# Designing a nanobody against FlgC

The target is FlgC, a rod protein of the bacterial flagellar basal body, and the binder is a nanobody. Every structure here is a computer model, and every binding outcome is a prediction drawn from those models. Residues are numbered sequentially along each chain, without an antibody numbering scheme.

Target sequence: MGFLDGMDISASGLTAQRLRMDVISDNIANIDTTRTESGDPYKRKYVVLQERPNNFSDILGSSLLSKTAGGVVVSEIGEDASQGELVYDPSNPDANQDGYVEMPNVDITQEMVDMISAYRSYEANVTSFNAYKEMAVKTLEIGK

Starting nanobody: EVQLVESGGGLVQAGGSLRLSCVASGITSSLPFLAWYRQPPGNERDWVATILPFIKRYADSVKGRFTVSRDNAKNTLYLQMNSLEPEDTATYYCWDFERNIWGQGTLVTVSS

Predicted structure:
């Protein structure tokens, strides 16, 4: 893995973890949203990652000397369609005929755990990226 | 060891304002997962506000009146409390819920 490939992999990780935190933040912000613009309760969202596509020459090089070095990209933001908990709340305008409201399928404890994990991964990628940036700056200084 | 110390509590008239501070010491990394709780006299601790990366959440009873913020350079969490009511009388605690560390609290008394 080359020096600049390390910066690319770290940068793609920063983008992925930042988006993951945004999605988790949206889930947390909507924990009590029983009706969205579509009329349905909020459903938990998540980030789907895939390996970043390589160009043709990278594929040839990687088969000889290294793993695929493409990093990751967000391929989509998925939605968990499972039914949330039904809560008896007949005074709620979103209650059904039997007085039950479907709550979002968001578990606040799990979302907070996922937020901590995403943030600490983001923080680690910032540290790695800054280390590669400092090495690049020092390399340019030596070459002068 | 990480330690949290709250300050800024005191006696205030209803309708008044206070700003609480929570200063973190002994840290080696950022503290992005912080919350304010309060314990009214003779009652259990109630959640007040939480600050996360990119989002702030508030209890319904304080929305529009309280604002949470932080200064990362000073490792300080703030709670700006406006339009205080006697029901806001409590000991206010700062909590790092990643590390499960509580401060010792600062007393806020709101007189009618």
């Amino acid at each position: 893995m080359g020096f600049l490939d390390g910066m690319d992999i770290s940068a793609s990780g920063l983008t992925a973890q930042r988006l993951r935190m945004d999605v988790i933040s949206d889930n947390i912000a909507n924990i009590d949203t029983t009706r969205t613009e579509s009329g349905d309760p909020y459903k938990r969202k998540y980030v789907v990652l895939q390996e970043r596509p390589n160009n043709f020459s990278d594929i040839l090089g990687s088969s000889l000397l290294s793993k695929t070095a493409g990093g990751v990209v967000v391929s989509e933001i998925g939605e968990d369609a499972s039914q949330g908990e039904l809560v008896y709340d007949p005074s709620n305008p979103d209650a059904n005929q039997d007085g039950y409201v479907e709550m979002p399928n968001v578990d606040i404890t799990q979302e907070m755990v996922d937020m901590i994990s995403a943030y600490r991964s983001y923080e680690a990628n910032v540290t790695s990226f800054n280390a590669y940036k400092e090495m690049a700056v020092k390399t340019l200084e030596i070459g002068k | 060891e990480v330690q949290l110390v709250e300050s800024g509590g005191g006696l205030v008239q209803a309708g008044g304002s206070l700003r609480l501070s929570c200063v973190a010491s002994g840290i080696t990394s950022s503290l992005p997962f912080l919350a304010w709780y309060r314990q009214p006299p003779g009652n259990e601790r109630d959640w007040v506000a939480t600050i996360l990366p990119f989002i702030k959440r508030y209890a319904d009873s304080v929305k529009g009146r309280f604002t949470v913020s932080r200064d990362n350079a000073k490792n300080t969490l703030y709670l700006q409390m406006n339009s205080l009511e006697p029901e806001d009388t409590a000991t206010y605690y700062c909590w790092d819920f990643e590390r499960n560390i509580w401060g010792q609290g600062t007393l806020v008394t709101v007189s009618s």

The starting design lies across a largely helical surface. In CDR1, Pro32 and Phe33 meet the target's Tyr119, with Phe33 also covering Met115 and Ile116, while Ser30 hydrogen-bonds to the target's Tyr119, Arg120 and Glu123. CDR2 runs along the target from Arg18 to Ala29. In CDR3, Phe97 rests on the target's Met112, and Glu98 forms a salt bridge with its Arg120, which also has the binder's like-charged Arg99 nearby.

Round 1. With F33W, F97Y and E98F, the binder is expected to bind less tightly. The variant has no reliable pose, so its contacts are unknown. It enlarges two rings that sat against the target's Met112, Met115, Ile116 and Tyr119, and removes the acid paired with Arg120. Crowding or the missing charge could be responsible.

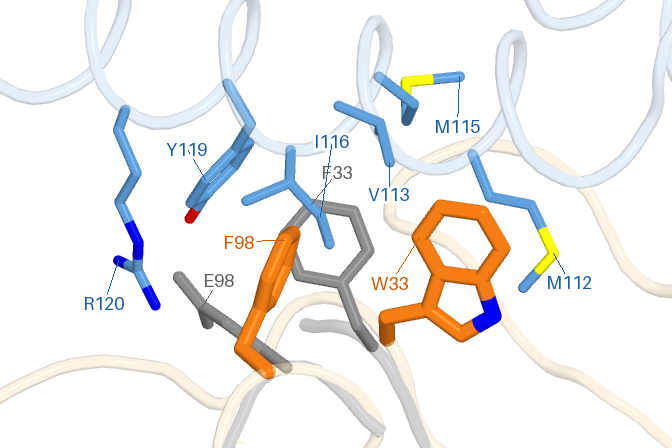
F33W and E98F laid onto the earlier pose near the target's Ile116, Tyr119 and Arg120, with old side chains gray, new ones orange and target residues blue. Dashes in these pictures mark polar contacts in a single prediction; the text follows the consensus of the predictions, so the two can differ.

Round 2. Modeling F54V and R57L suggests essentially unchanged binding. Val54 loses the phenylalanine's hold on the target's Arg18 and Met21, and Leu57 packs against the target's Ile28, whose backbone the arginine had hydrogen-bonded. The pose shifts, bringing the binder's Trp47 and Thr50 onto the target while Ser30 loses hydrogen bonds. Gains and losses may cancel, and the starting sequence remains the working design.

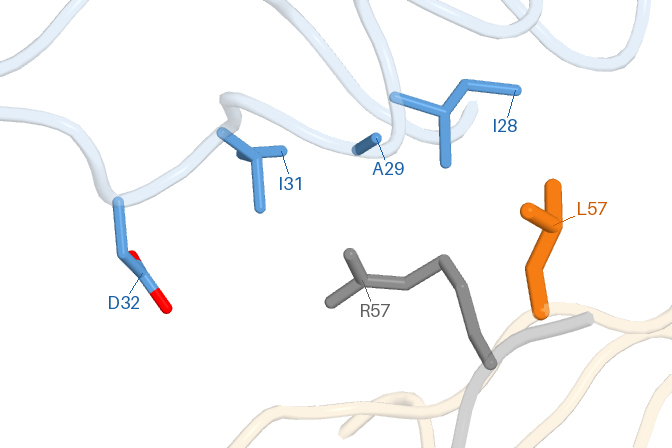
R57L beside the target's Ile28, Ala29, Ile31 and Asp32.

Round 3. The predicted effect of F33Y and E98F on binding is negative. Again no dependable pose emerges. As in round 1, the variant alters the ring that lies on the target's Met115, Ile116 and Tyr119 and removes the salt-bridge partner of Arg120. E98F is a suspect in both rounds, but it never appears without a swap at position 33.

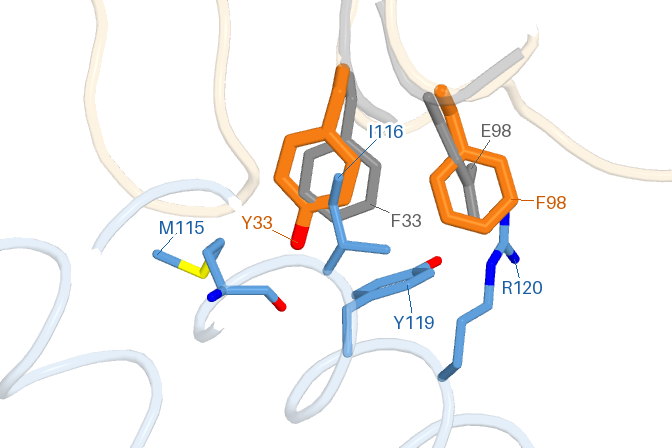
F33Y and E98F laid onto the earlier pose near the target's Met115, Ile116, Tyr119 and Arg120.

Round 4. Next come S30D, I55S and R57V, and the computed result is a large gain over the working design. Ser55 hydrogen-bonds to the target's Ser25, where isoleucine only packed. Val57 trades the arginine's backbone hydrogen bond for nonpolar contact with the target's Ile28 and Ala29. Asp30 gives up the serine's hydrogen bonds and makes no lasting contact. As the pose shifts, framework residue Trp47 settles on the target's Ile28 and Ile108, and the binder's Arg99 no longer sits close to the target's Arg120. Better matched polarity and less charge repulsion plausibly both help. All three swaps enter the working design.

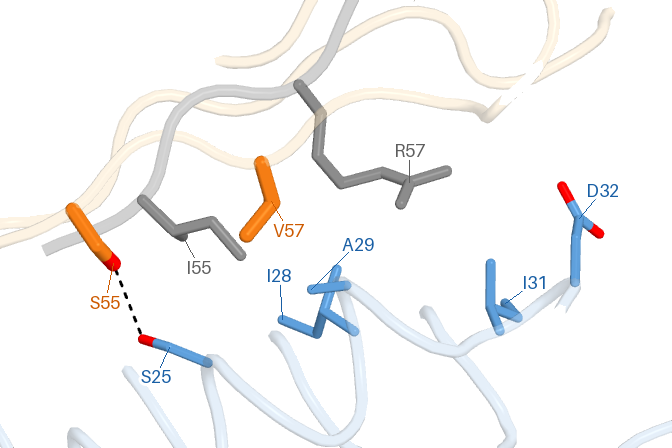
R57V and I55S beside the target's Ser25, Ile28 and Ala29.

Round 5. Once P32D and S55T are introduced, the modeled interaction weakens. The binder's Pro32 packed against the target's Tyr119, which the aspartate only grazes. Thr55 keeps a hydroxyl but loses the hydrogen bond to the target's Ser25, perhaps because its extra methyl changes how it sits.

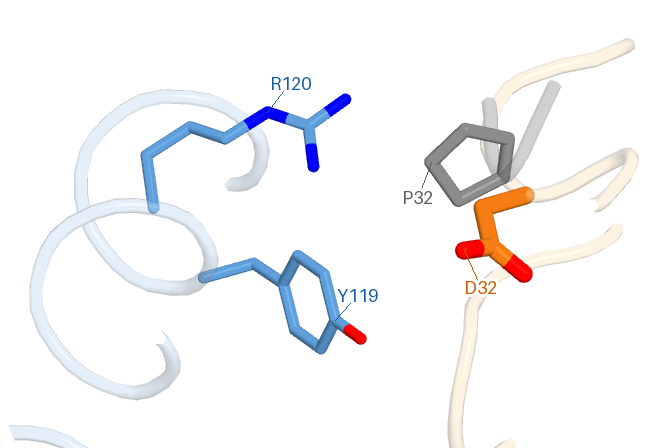
P32D beside the target's Tyr119 and Arg120.

Round 6. With F54H and F97A, binding is predicted to be weaker. In the working design, Phe54 lies against the target's Arg18, Met21 and Tyr122, but the smaller, more polar histidine holds none of them steadily. Ala97 still reaches the target's Met112 but not Ile116, and the binder's Ser55 loses its hydrogen bond. These losses cannot be weighed separately here.

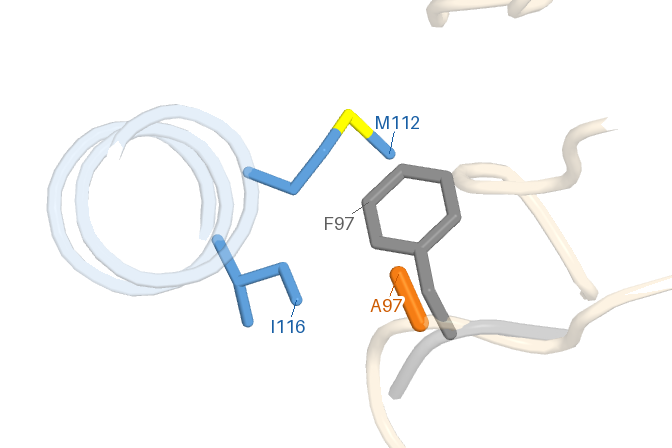
F97A beside the target's Met112 and Ile116.

Round 7. Modeling L52G and F54Y suggests much poorer binding. Leu52 spanned the target's Ser25 and Met115, whereas glycine, with no side chain, scarcely reaches Met115. Tyr54 keeps the target's Arg18 and Met21 and exchanges Tyr122 for Tyr119. A gap at position 52, possibly with a looser CDR2, is a reasonable explanation, though the tyrosine may contribute.

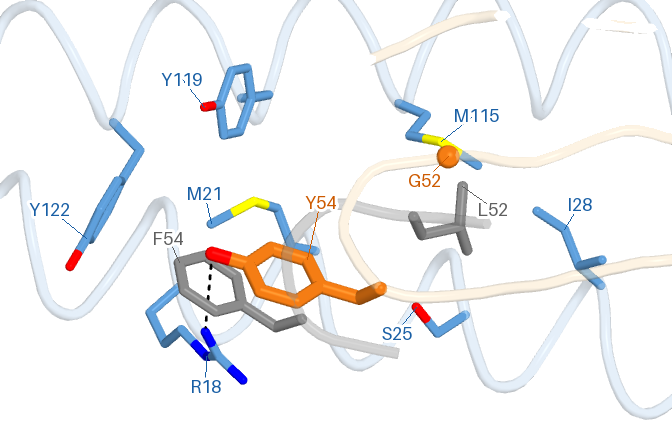
F54Y and L52G near the target's Arg18, Met21, Ser25, Met115 and Tyr119.

Round 8. The effect of T50M, L52N and S55T on binding is expected to be negative. Met50 keeps the threonine's contact with the target's Met112 and adds Ile28. Asn52 leaves the target's Ser25 and sets a polar amide against nonpolar Met115, while Thr55 again misses the hydrogen bond to Ser25. Those changes seem to outweigh anything the methionine adds.

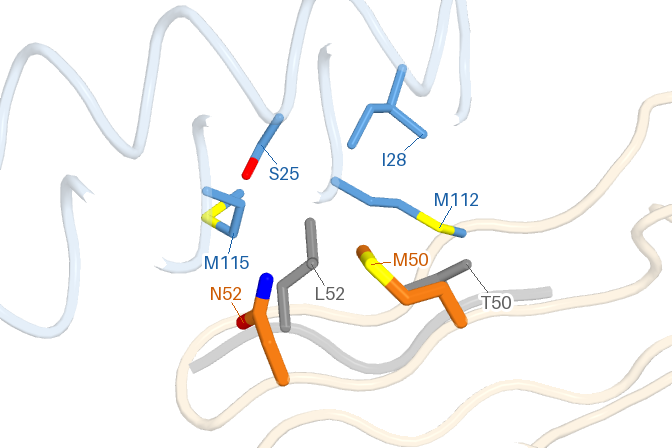
L52N and T50M near the target's Ser25, Ile28, Met112 and Met115.

Round 9. For T50S and F54L, the prediction is a loss relative to the working design. Without threonine's methyl, Ser50 hardly meets the target's Met112. Leu54 only brushes the target's Met21 and loses Arg18 and Tyr122, which suggests that a nonpolar side chain needs a ring's breadth to cover this patch.

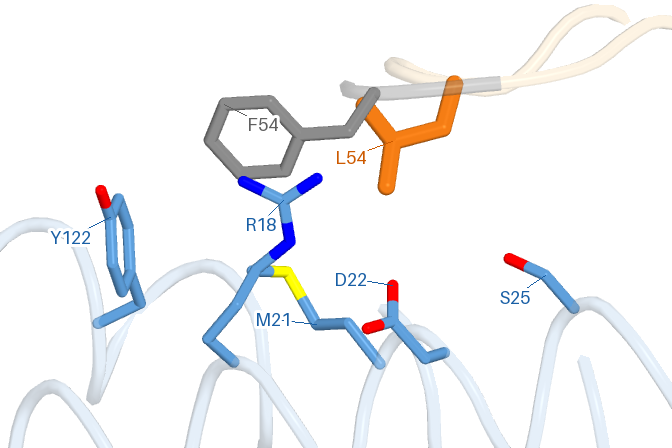
F54L near the target's Arg18, Met21 and Tyr122.

Round 10. Once T50S and F97S are in place, the computed interaction weakens. Ser50 again slips away from the target's Met112, and Ser97 touches Met112 but no longer Ile116. The binder's Phe33 and Leu52 pick up contact with that methionine, but two small polar residues are probably poor company for it.

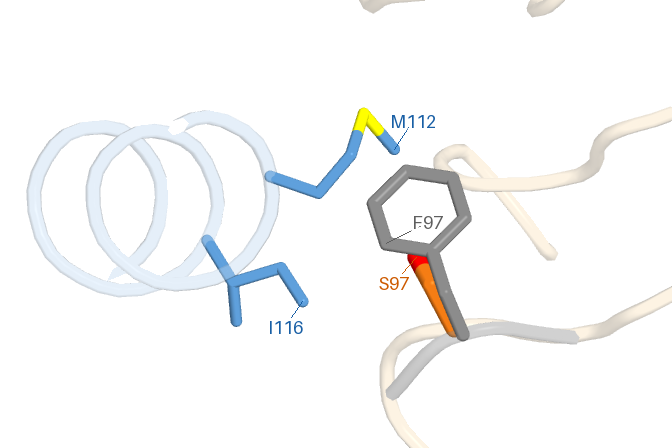
F97S beside the target's Met112 and Ile116.

Round 11. With F54Y and F97W, the binder is expected to bind less tightly. Tyr54 holds the target's Arg18 and Met21 but loses Tyr122. Trp97 keeps the target's Met112 and Ile116 and adds Met115. With contact gained as well as lost, the packing does not clearly explain the result.

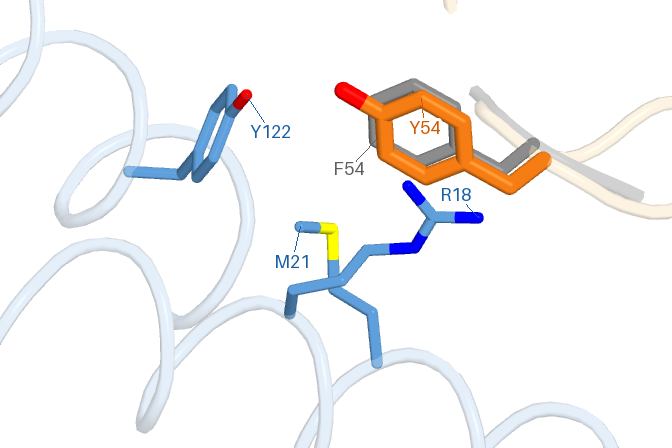
F54Y beside the target's Arg18, Met21 and Tyr122.

Round 12. Modeling A59R and N100D suggests better binding. Ala59 had no stable contact, but arginine is long enough to reach the target's Asp32, in a loop, and form a salt bridge. Position 100 has no steady contact before or after, so the new charge pair is the likelier cause. Both swaps are carried forward.

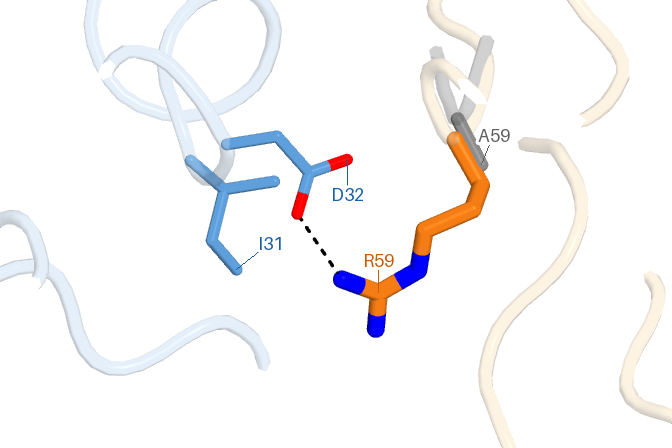
A59R beside the target's Ile31 and Asp32.

Round 13. The predicted effect of F33H, R59A and D100N is negative. The last two undo round 12, removing the salt bridge to the target's Asp32, and a backbone hydrogen bond from the binder's Asp60 to that residue goes too. His33 keeps the target's Tyr119 but loses Met115 and Ile116. Because the reversal alone should cost something, histidine's share is uncertain.

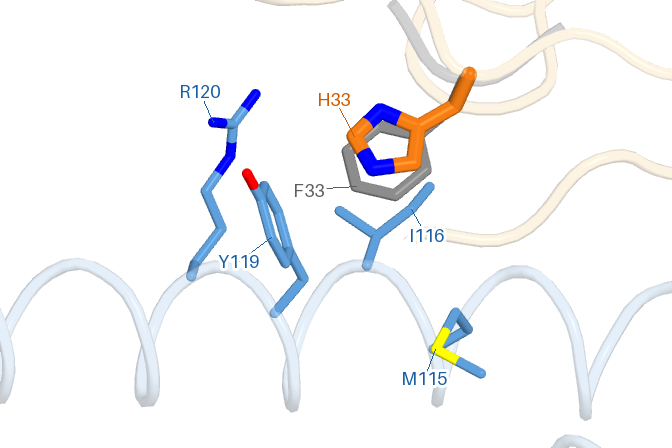
F33H near the target's Met115, Ile116 and Tyr119.

Round 14. For F54W and S55Y, the computed result is rough parity with the working design. Trp54 keeps the phenylalanine's partners and adds the target's Tyr119. Tyr55 replaces the hydrogen bond to the target's Ser25 with bonds to Asp22, and packs against Met21, Ser25 and Met115. Meanwhile the binder's Leu52 and Pro53 lose some contact, which may offset the additions. Neither swap is kept.

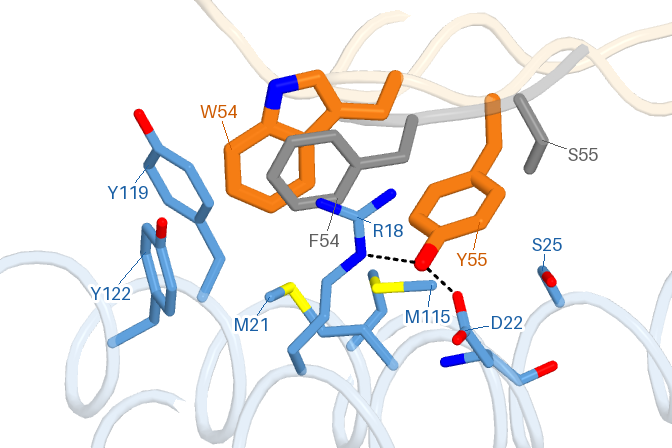
F54W and S55Y near the target's Arg18, Met21, Asp22, Ser25, Tyr119 and Tyr122.

Round 15. Once L52V and F97A are introduced, the predicted interaction strengthens. Val52 leaves the target's Ser25 and sits on both Met112 and Met115. Ala97 keeps Met112 and gives up Ile116. The binder's Trp95 now meets the target's Thr109, Phe54 adds Tyr119 and Val57 adds Ser25, although a few other contacts lapse. Smaller nonpolar side chains may let the surfaces settle together differently. F97A was also part of the loss in round 6, so its value may depend on the swap that accompanies it. Both swaps are kept.

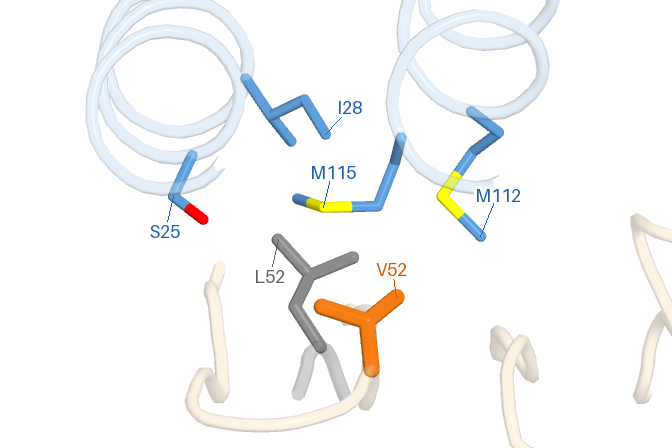
L52V near the target's Ser25, Met112 and Met115.

This last variant is the best overall, carrying S30D, L52V, I55S, R57V, A59R, F97A and N100D. It has a confidently modeled interface and is predicted to bind far better than the start.

Final nanobody: EVQLVESGGGLVQAGGSLRLSCVASGITSDLPFLAWYRQPPGNERDWVATIVPFSKVYRDSVKGRFTVSRDNAKNTLYLQMNSLEPEDTATYYCWDAERDIWGQGTLVTVSS

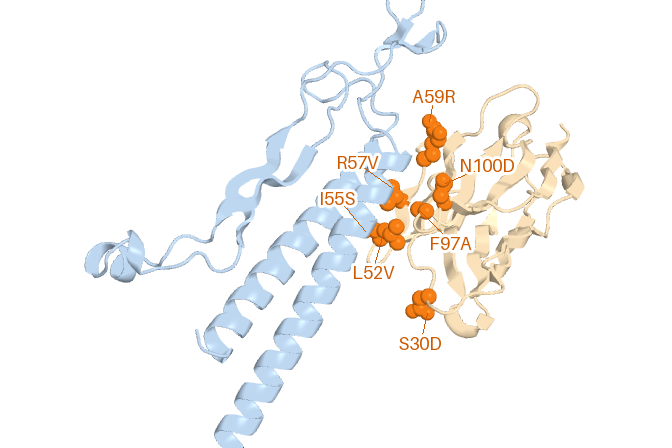
The final complex, with the target pale blue, the binder pale orange and side chains that differ from the start as orange spheres.

So what does FlgC want? The predictions favor nonpolar cover for its helices. The binder's Phe33 lies on the target's Met115, Ile116 and Tyr119, with Pro53 also on Tyr119. Thr50, Val52, Trp95 and Ala97 surround the target's Met112, while Trp47 and a compact Val57 cover its Ile28. Binder position 54 suits a broad hydrophobic ring against the target's Arg18, Met21 and Tyr122: phenylalanine, or possibly tryptophan.

The favored polar residues each have a specific partner on the target: Ser55 with Ser25, Arg59 with Asp32, and Glu98 with Arg120. The predictions discourage glycine or asparagine at binder position 52, serine at 50, threonine at 55, and replacing Phe33 or Glu98. Extra bulk at 97 brings no predicted benefit. Since every swap came with others, these preferences are inferences from combinations.